# Tuning a minibinder against a Campylobacter C_GCAxxG_C_C protein

The target is a C_GCAxxG_C_C family protein from Campylobacter, and the sequence used may represent just one domain of it.

Target sequence: MMSNEEIAQKFAEQNCAQMILARYAQHLGANEAQLMKLGFGLLGGMQEGSVCGAYLAAVLVLGLAYGDDKEKYNANLARFKEIYFKTQKSSICKEVLGHDLSKPDELEVIVQKGLFAKICPCAISDSMRALDQILEFNEN

The starting design was a helical minibinder of 67 residues: GRRSSAERLKEAYRRLVRVYEDPSGSLEEMEEAYEEVKRLAEEQPDDVRAAMILDFAEVFLAAYKRQ

Modelled complex:
């Protein structure tokens, strides 16, 4: 599992959604380059403070794994939520940050308080931990 | 070719991370790297990607000073 420091370092190359998509691309037989394009705009709750990119990427990963089987998809999404929400209070970016990043004054406060660095790595890590368990993913 | 604002910011952040990881790095080098990240991020004041990079850069600088 990546440390919060390793996650922070990767933000030069990948946003939170892209990191999660990239982790499972090969395991699921998906084209990583196409997944990077799909994840490009998902940061910051689609840049609107809406659904967190770490949560959205998990929905997409589960879709890649189980999207042909409604029953399996629903069961595994329920498992994901159970695990994820033990440590995350909401899937909504502005709710977990306590500020609406789509408003310039609030975005400035988020940066001044260091809230991205405090919150986003944990959401990414929690999403990956839940998906690893569900998909029986092994990094070997 | 000419690099975009976004590309310059990413390169500045990579440099900051490299200074942070270098055992022979200095606080002066770290502060210089941080100031470049800040300058470039402030050229895009409403951009969420730039805001995240600046936020993380500030945390790296603070962590470096505590060493």
């Amino acid at each position: 599992m990546m440390s919060n420091e390793e996650i922070a370092q990767k933000f030069a190359e990948q946003n939170c959604a892209q990191m999660i998509l990239a982790r499972y691309a090969q395991h699921l037989g998906a084209n990583e380059a196409q997944l990077m394009k799909l994840g490009f705009g998902l940061l910051g709750g689609m840049q609107e403070g809406s659904v967190c990119g770490a949560y959205l990427a998990a929905v997409l990963v589960l879709g890649l794994a189980y999207g042909d089987d409604k029953e399996k998809y629903n069961a595994n999404l329920a498992r994901f939520k159970e695990i994820y929400f033990k440590t995350q209070k909401s899937s909504i970016c502005k709710e977990v940050l306590g500020h609406d990043l789509s408003k310039p004054d609030e975005l400035e406060v988020i940066v001044q308080k260091g809230l991205f660095a405090k919150i986003c790595p944990c959401a990414i890590s929690d999403s990956m931990r839940a998906l690893d368990q569900i998909l029986e993913f092994n990094e070997n | 070719g000419r690099r975009s604002s976004a590309e310059r910011l990413k390169e500045a952040y990579r440099r900051l991370v490299r200074v942070y990881e270098d055992p022979s790095g200095s606080l002066e080098e770290m502060e210089e790297a941080y100031e470049e990240v800040k300058r470039l991020a402030e050229e895009q004041p409403d951009d969420v990607r730039a805001a995240m990079i600046l936020d993380f850069a500030e945390v790296f600088l603070a962590a470096y000073k505590r060493q």

The site combined the target's N-terminal helix, carrying A8, Q9, F11, A12 and E13, with a largely hydrophobic surface around L43, L107, V111, F116 and A117. Binder helix 1 lay along the first region, and binder helix 3 spanned both. All structures and outcomes here were computed from the predicted interface, not measured.

Each mutant was made from the running best, initially the starting design, and compared with it. Swaps always refer to binder residues.

## 1. M52→F/D55→Y

The predicted call for M52→F/D55→Y was that binding went sharply down. The mutant could not be placed reliably on the target, so its contacts were unknown.

Both positions lay in helix 3. M52 had rested against target F11 and F116, while D55 had hydrogen-bonded to the backbone of target L115, F116 and A117. A carboxylate suits a run of backbone NH groups, and a bulky tyrosine probably could not replace it, although this pair did not separate the swaps.

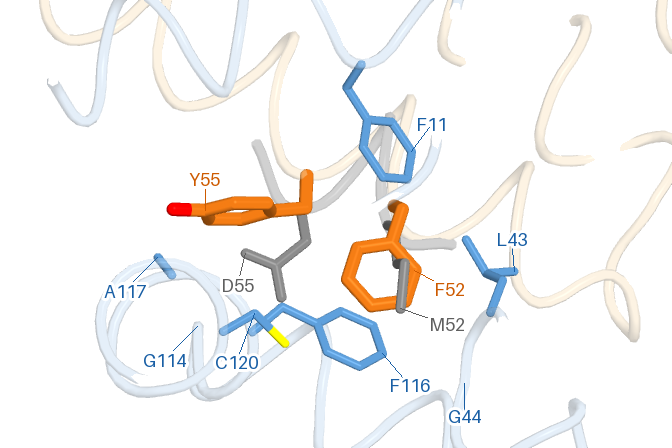
D55→Y and M52→F near target F11, L43, F116 and A117, with old side chains gray, new ones orange and target residues blue. Throughout, dashed lines are the polar contacts of just the one model drawn; the discussion ignores those that don't recur across predictions.

## 2. V17→H/E21→Q/A51→F

The V17→H/E21→Q/A51→F mutant showed reduced predicted binding and was dropped.

In helix 1, H17 stayed against target Q9 as valine had, but Q21 only grazed Q9, losing the glutamate's hydrogen bond. In helix 3, F51 kept alanine's contact with target L107 and reached V111 too. That extra hydrophobic contact did not rescue the combination, and no single swap could be blamed.

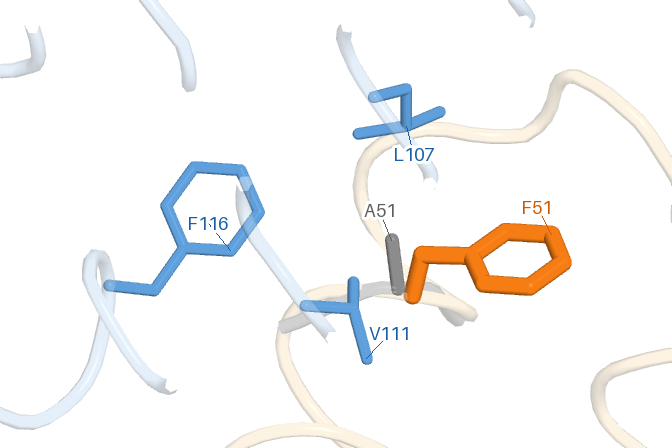
A51→F beside target L107, V111 and F116.

## 3. R49→K/D55→E

In a word, the prediction for R49→K/D55→E was neutral, so the starting design stayed.

K49 kept arginine's contact with target L43 and added a hydrogen bond to the backbone of target A12. E55 preserved the bonds to the target's L115–A117 backbone, though binder V59 lost touch with A117. That backbone apparently accepted a longer side chain that still ended in a carboxylate.

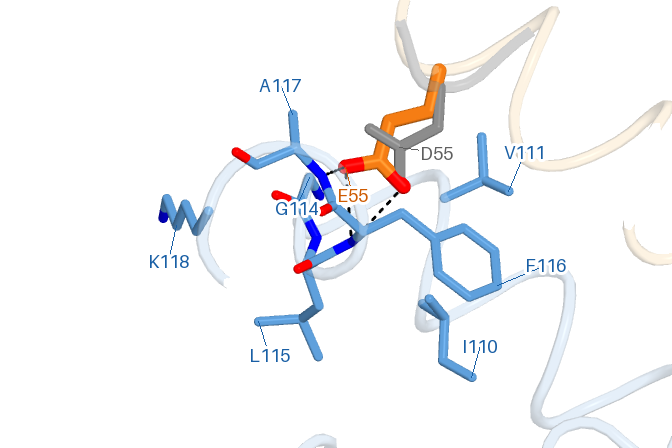
D55→E among target V111, G114, L115, F116 and A117.

## 4. K10→R

The model suggested that K10→R did not affect recognition of the target, and it was not kept.

K10, in helix 1, had leaned on target A12, whereas arginine merely brushed it. The positive charge was conserved, and the weakened contact seemed to matter little.

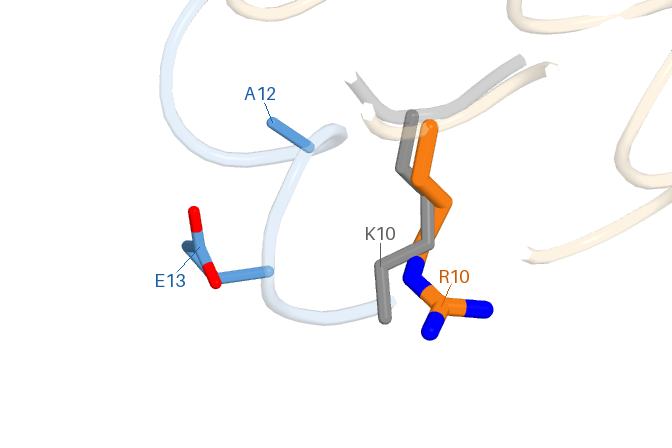
K10→R near target A12 and E13.

## 5. D46→L

Predicted binding by the D46→L mutant resembled that of the running best, which stayed in place.

This loop residue, just before helix 3, touched target P104 as either aspartate or leucine. Elsewhere, binder D55 lost its hydrogen bond to target A117. Offering the proline a hydrophobic neighbour brought no net benefit.

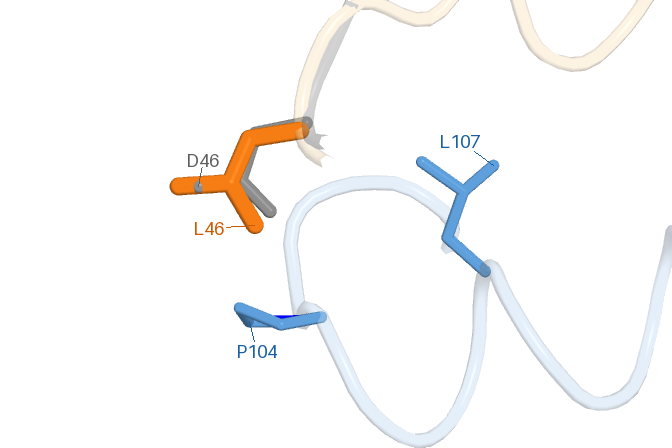
D46→L near target P104 and L107.

## 6. E21→H/A51→L/M52→D

For E21→H/A51→L/M52→D, the computed call was that binding fell steeply. No dependable bound arrangement emerged, and the mutant was discarded.

Before the swaps, E21 had hydrogen-bonded to target Q9, A51 had met L107, and M52 had lain against F11 and F116. Burying a charged aspartate among aromatic rings is costly, which made M52→D a plausible, though unproven, cause.

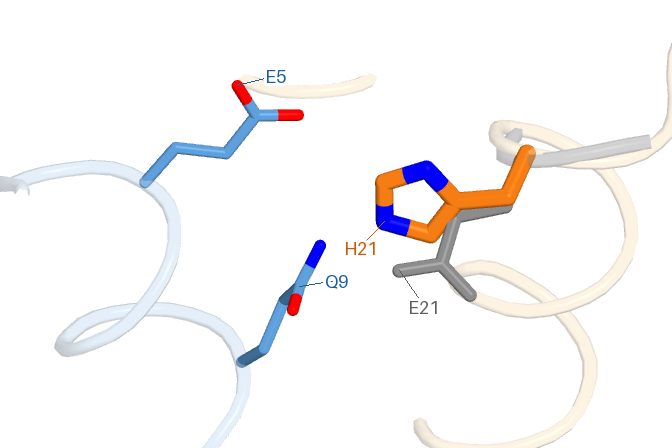
E21→H near target E5 and Q9, with the mutant laid onto the earlier design's pose.

## 7. Y20→F/D55→E/F56→L

The Y20→F/D55→E/F56→L mutant displayed weaker modelled binding and was set aside.

Removing the hydroxyl of Y20 in helix 1 ended its faint contact with target E5. E55 again held the target backbone, and binder V59 again lost A117. L56, in helix 3, retained target A8, F11 and A117 but no longer reached F116 or P121. Since D55→E had been tolerated in mutant 3, suspicion fell on the other swaps, especially the loss of the broad ring at 56.

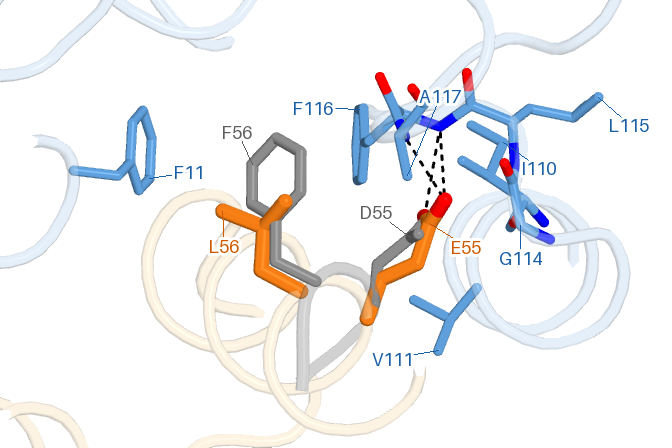
D55→E and F56→L with target F11, V111, L115, F116 and A117.

## 8. E21→N

One word summed up the prediction for E21→N: better. It became the running best.

The shorter, uncharged asparagine still hydrogen-bonded to target Q9. Neighbouring binder Y20 gained a hydrogen bond to target E5, while binder F56 lost contact with P121. The benefit may have come from removing a negative charge near the acidic E5, or from a small adjustment in how helix 1 sat.

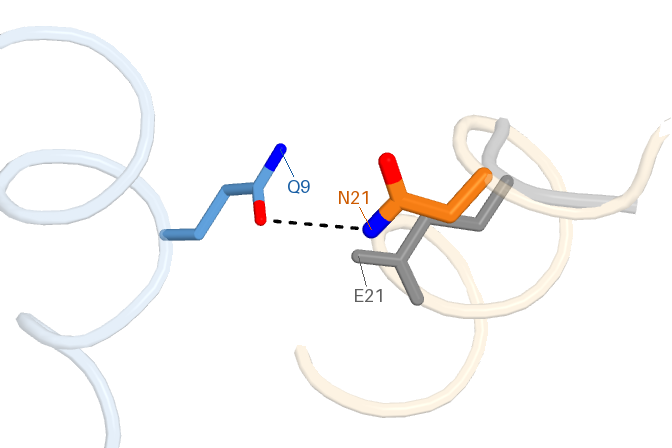
E21→N beside target Q9.

## 9. K38→R/D46→G/V59→F

The model indicated that K38→R/D46→G/V59→F enhanced recognition of the target, and all three swaps were carried forward.

Position 38, in helix 2, had no lasting target contact before or after. G46 gave up target P104 and only skimmed L107. In helix 3, F59 set a larger hydrophobic side chain against valine's old partner, target A117. Binder R49 also gained target F40, and binder F56 recovered P121. The new ring or a more flexible loop may have helped seat helix 3, but neither was tested alone.

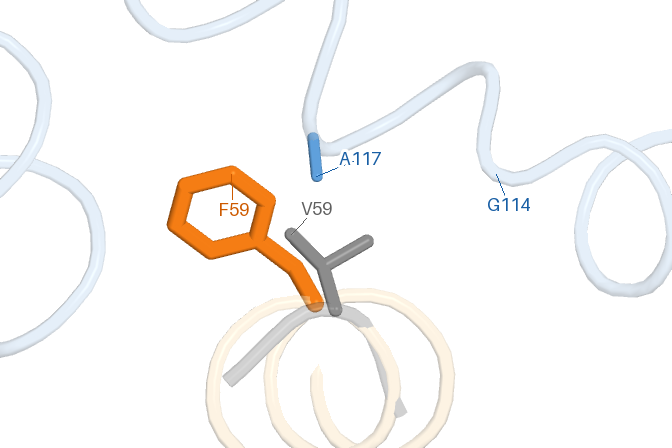
V59→F near target G114 and A117.

## 10. R14→K/V17→I/N21→G

Computed binding by the R14→K/V17→I/N21→G mutant was on a par with the running best, so these helix 1 swaps were not adopted.

K14 preserved the salt bridge to target E13 and also touched A12, and I17 stayed against Q9. G21, lacking a side chain, lost its hydrogen bond to Q9. Elsewhere, binder K10 gained a salt bridge to E13, and binder R49 let go of F40. Either these changes balanced out or the bond from position 21 was worth little.

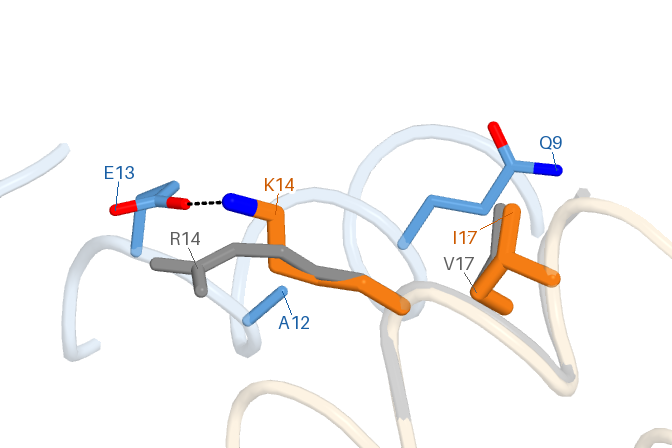
R14→K and V17→I with target Q9, A12 and E13.

## 11. E58→Q/F60→L

The call on E58→Q/F60→L was that predicted binding went up, making this mutant the running best.

E58, in helix 3, had scarcely reached target V111, but Q58 hydrogen-bonded to its backbone. An amide can donate a bond to a carbonyl, which a charged carboxylate cannot. L60 kept target A8 and Q9 while releasing E5. Meanwhile, binder F59 spread onto target N4, E5 and A8, although binder F56 lost F116. The smaller leucine may have made room for the neighbouring ring, but the credit belonged to the pair.

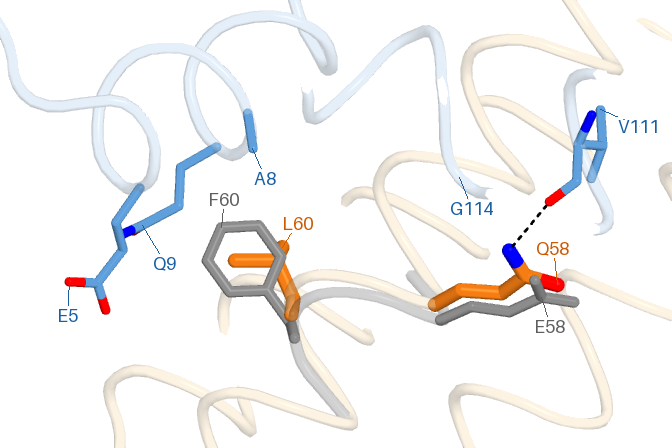
F60→L and E58→Q with target E5, A8, Q9 and V111.

## 12. M52→F

The M52→F mutant showed essentially unchanged predicted binding and was not retained.

Phenylalanine kept methionine's contacts with target F11, L43 and F116 and added G44 and C120, while binder V48 picked up L43. The pocket accepted the ring without rewarding it. This pointed to D55→Y as the likelier problem in mutant 1, although the surrounding binder had since changed.

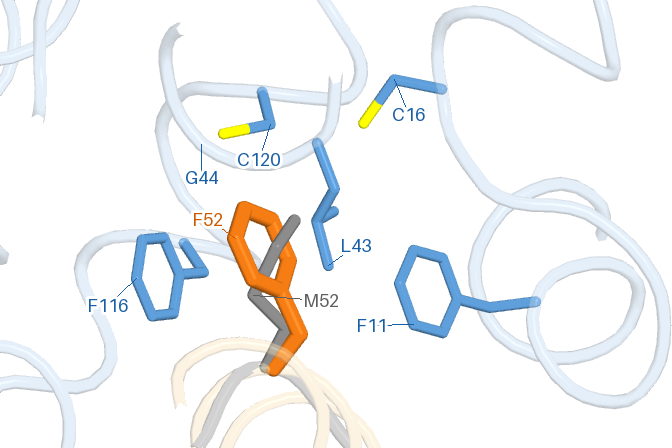
M52→F among target F11, L43, G44, F116 and C120.

## 13. K10→H/Y20→I/M52→F

Neutral was the word for K10→H/Y20→I/M52→F in the prediction, and the running best stood.

H10, like the lysine by this stage, made only glancing contact with target A12. I20 largely withdrew from target Q9, where tyrosine had rested. F52 repeated its wider contacts, and binder V48 and A63 gained target L43 and E5, respectively. As M52→F alone had been neutral, the helix 1 swaps seemed to have little net effect.

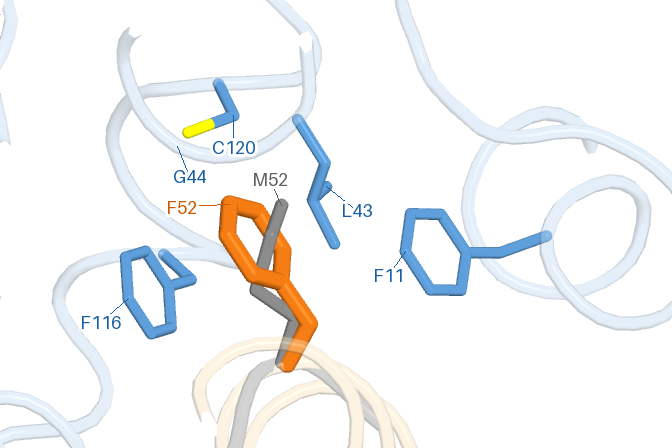
M52→F with target F11, L43, G44, F116 and C120.

## 14. R14→M/Q58→M

According to the model, R14→M/Q58→M left recognition of the target about the same, and neither swap was kept.

M14 gave up the salt bridge to target E13, retaining only a light touch on A12 and E13. M58 exchanged the hydrogen bond to target V111 for nonpolar contact with that residue. Neither polar interaction appeared indispensable, perhaps because water competes for such bonds and methionine suits a valine neighbour.

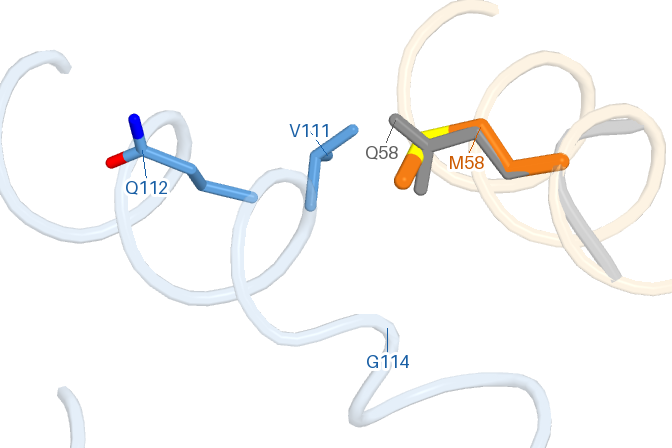
Q58→M near target V111, Q112 and G114.

## 15. N21→P/I53→A

Modelled binding by the N21→P/I53→A mutant matched that of the running best, which remained unchanged.

Proline could not hydrogen-bond to target Q9, and A53, in helix 3, lost most of isoleucine's contact with target F11. Binder F56 regained F116, while binder L60 lost Q9. With both glycine and proline tolerated at 21, the gain in mutant 8 seemed more likely to reflect removing glutamate than adding asparagine.

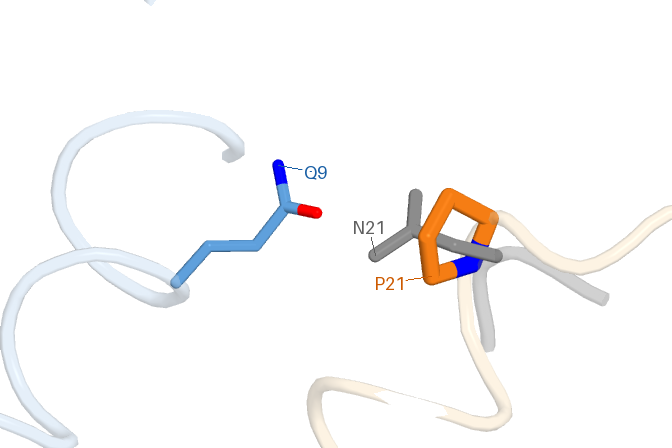
N21→P beside target Q9.

## 16. V48→G/I53→V/L60→F

The predicted call for V48→G/I53→V/L60→F was that binding went down, so it was dropped.

Near the start of helix 3, G48 lost valine's contacts with target Q47 and L101, and V53 fell away from target F11. F60 regained target E5, but binder F59 lost N4, E5 and A8, reversing the shift seen in mutant 11. New contacts from binder K10 to A12 and F56 to F116 did not compensate. Since alanine at 53 had been tolerated, the likelier costs were the helix-destabilizing glycine and competition between the rings at 59 and 60.

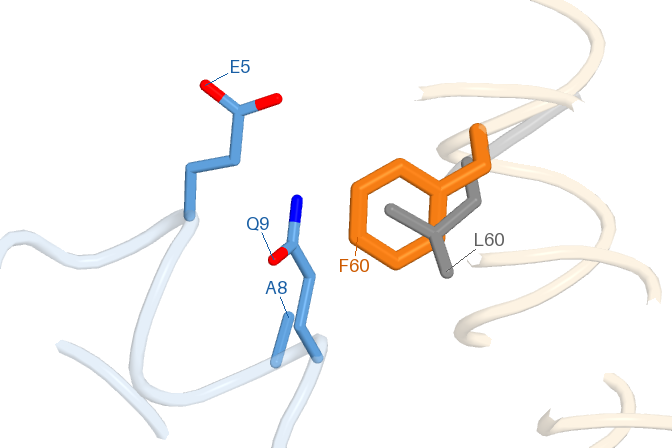
L60→F with target E5, A8 and Q9.

## 17. K10→Y/F56→V/L60→Y

The K10→Y/F56→V/L60→Y mutant showed greatly reduced predicted binding and was discarded.

V56 held only target F11, abandoning A8, A117 and P121. Y60 kept target Q9 but lost A8, and Y10 settled against target E13. Helix 1 was disturbed too: binder R14 lost its salt bridge, V17 left Q9, and the hydrogen bond from Y13 moved from the target's A8 backbone to that of Q9. Together with mutant 7, this suggested that position 56 needed bulk, though neither mutant isolated it.

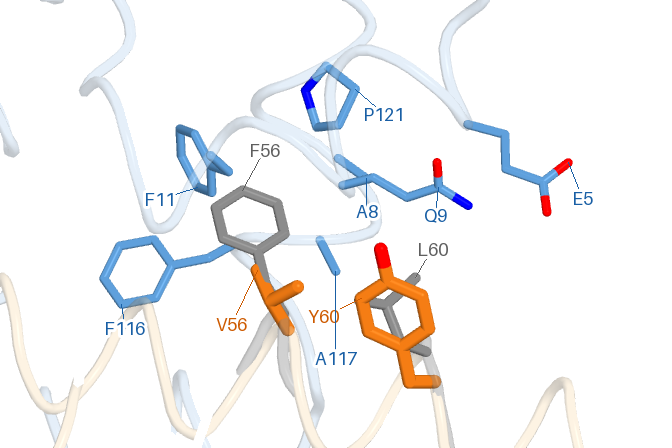
F56→V and L60→Y with target A8, Q9, F11, A117 and P121.

## 18. K10→Q/L54→F/F56→Y

Put in a word, the computed effect of K10→Q/L54→F/F56→Y was neutral, and the swaps were left behind.

Q10 turned a marginal contact into a hydrogen bond with the backbone of target A12, and binder R14 drew closer to E13. F54, in helix 3, met target V111 just as leucine had. Y56 preserved the contacts with target A8, F11, A117 and P121, supporting the idea that an aromatic ring suited this position.

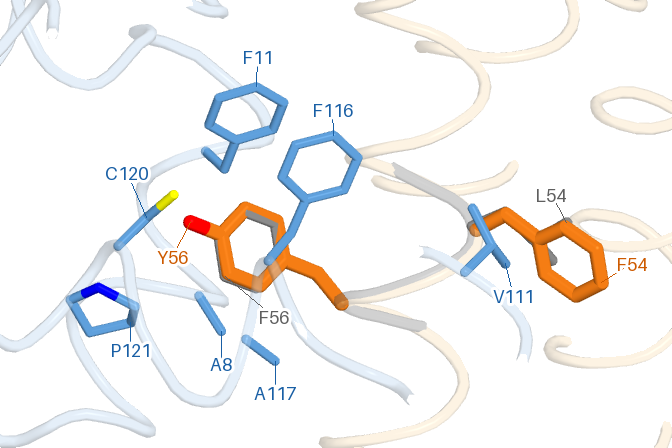
F56→Y and L54→F with target A8, F11, V111, A117 and P121.

## 19. R14→I/Y20→H/N21→Q

The model suggested that R14→I/Y20→H/N21→Q made no real difference to recognition of the target, so the running best held.

I14 lost the salt bridge to target E13. H20 hydrogen-bonded to target Q9, where tyrosine had simply rested, and Q21 maintained asparagine's bond to it. Glutamine at 21 was therefore compatible with this design, making it a doubtful culprit in mutant 2.

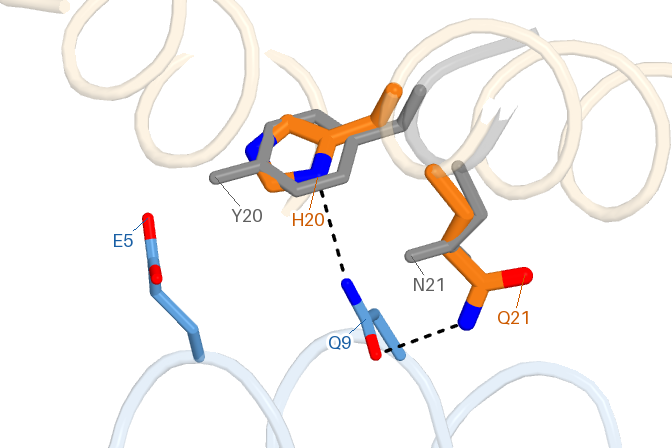
Y20→H and N21→Q near target E5 and Q9.

## The best design and what the target wants

The best design was mutant 11, carrying E21→N/K38→R/D46→G/E58→Q/V59→F/F60→L. Its interface was modelled with confidence, and its predicted binding was far better than that of the starting design.

Final sequence: GRRSSAERLKEAYRRLVRVYNDPSGSLEEMEEAYEEVRRLAEEQPGDVRAAMILDFAQFLLAAYKRQ

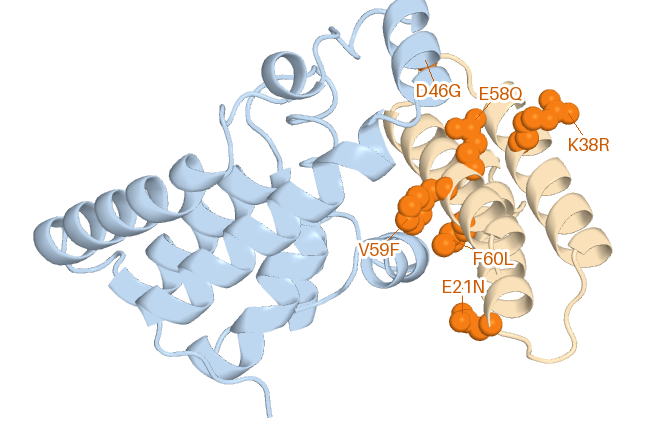
The whole final complex, with the target pale blue, the binder pale orange and side chains that differ from the start as orange spheres.

The predictions favored an interface carried by binder helix 3. At its centre were a carboxylate at 55, aspartate or glutamate, facing the target's L115–A117 backbone; methionine or phenylalanine at 52 against target F11, L43 and F116; and phenylalanine or tyrosine at 56 between target A8, F11 and A117. Around these, they favored valine at 48, a hydrophobic residue at 54 and an uncharged one at 58 beside target V111, and phenylalanine at 59 paired with leucine at 60.

Helix 1 was more forgiving. Binder Y13 hydrogen-bonded to the backbone of target A8 but was never varied. The predictions favored an uncharged residue at 21, and tolerated several side chains at 10, 14 and 20, even without the salt bridge to target E13.

The swaps to avoid were inferred from combinations, so each remains tentative. The predictions disfavored tyrosine at 55, aspartate at 52, a smaller aliphatic side chain at 56, glycine at 48, and an aromatic ring at 60 next to F59.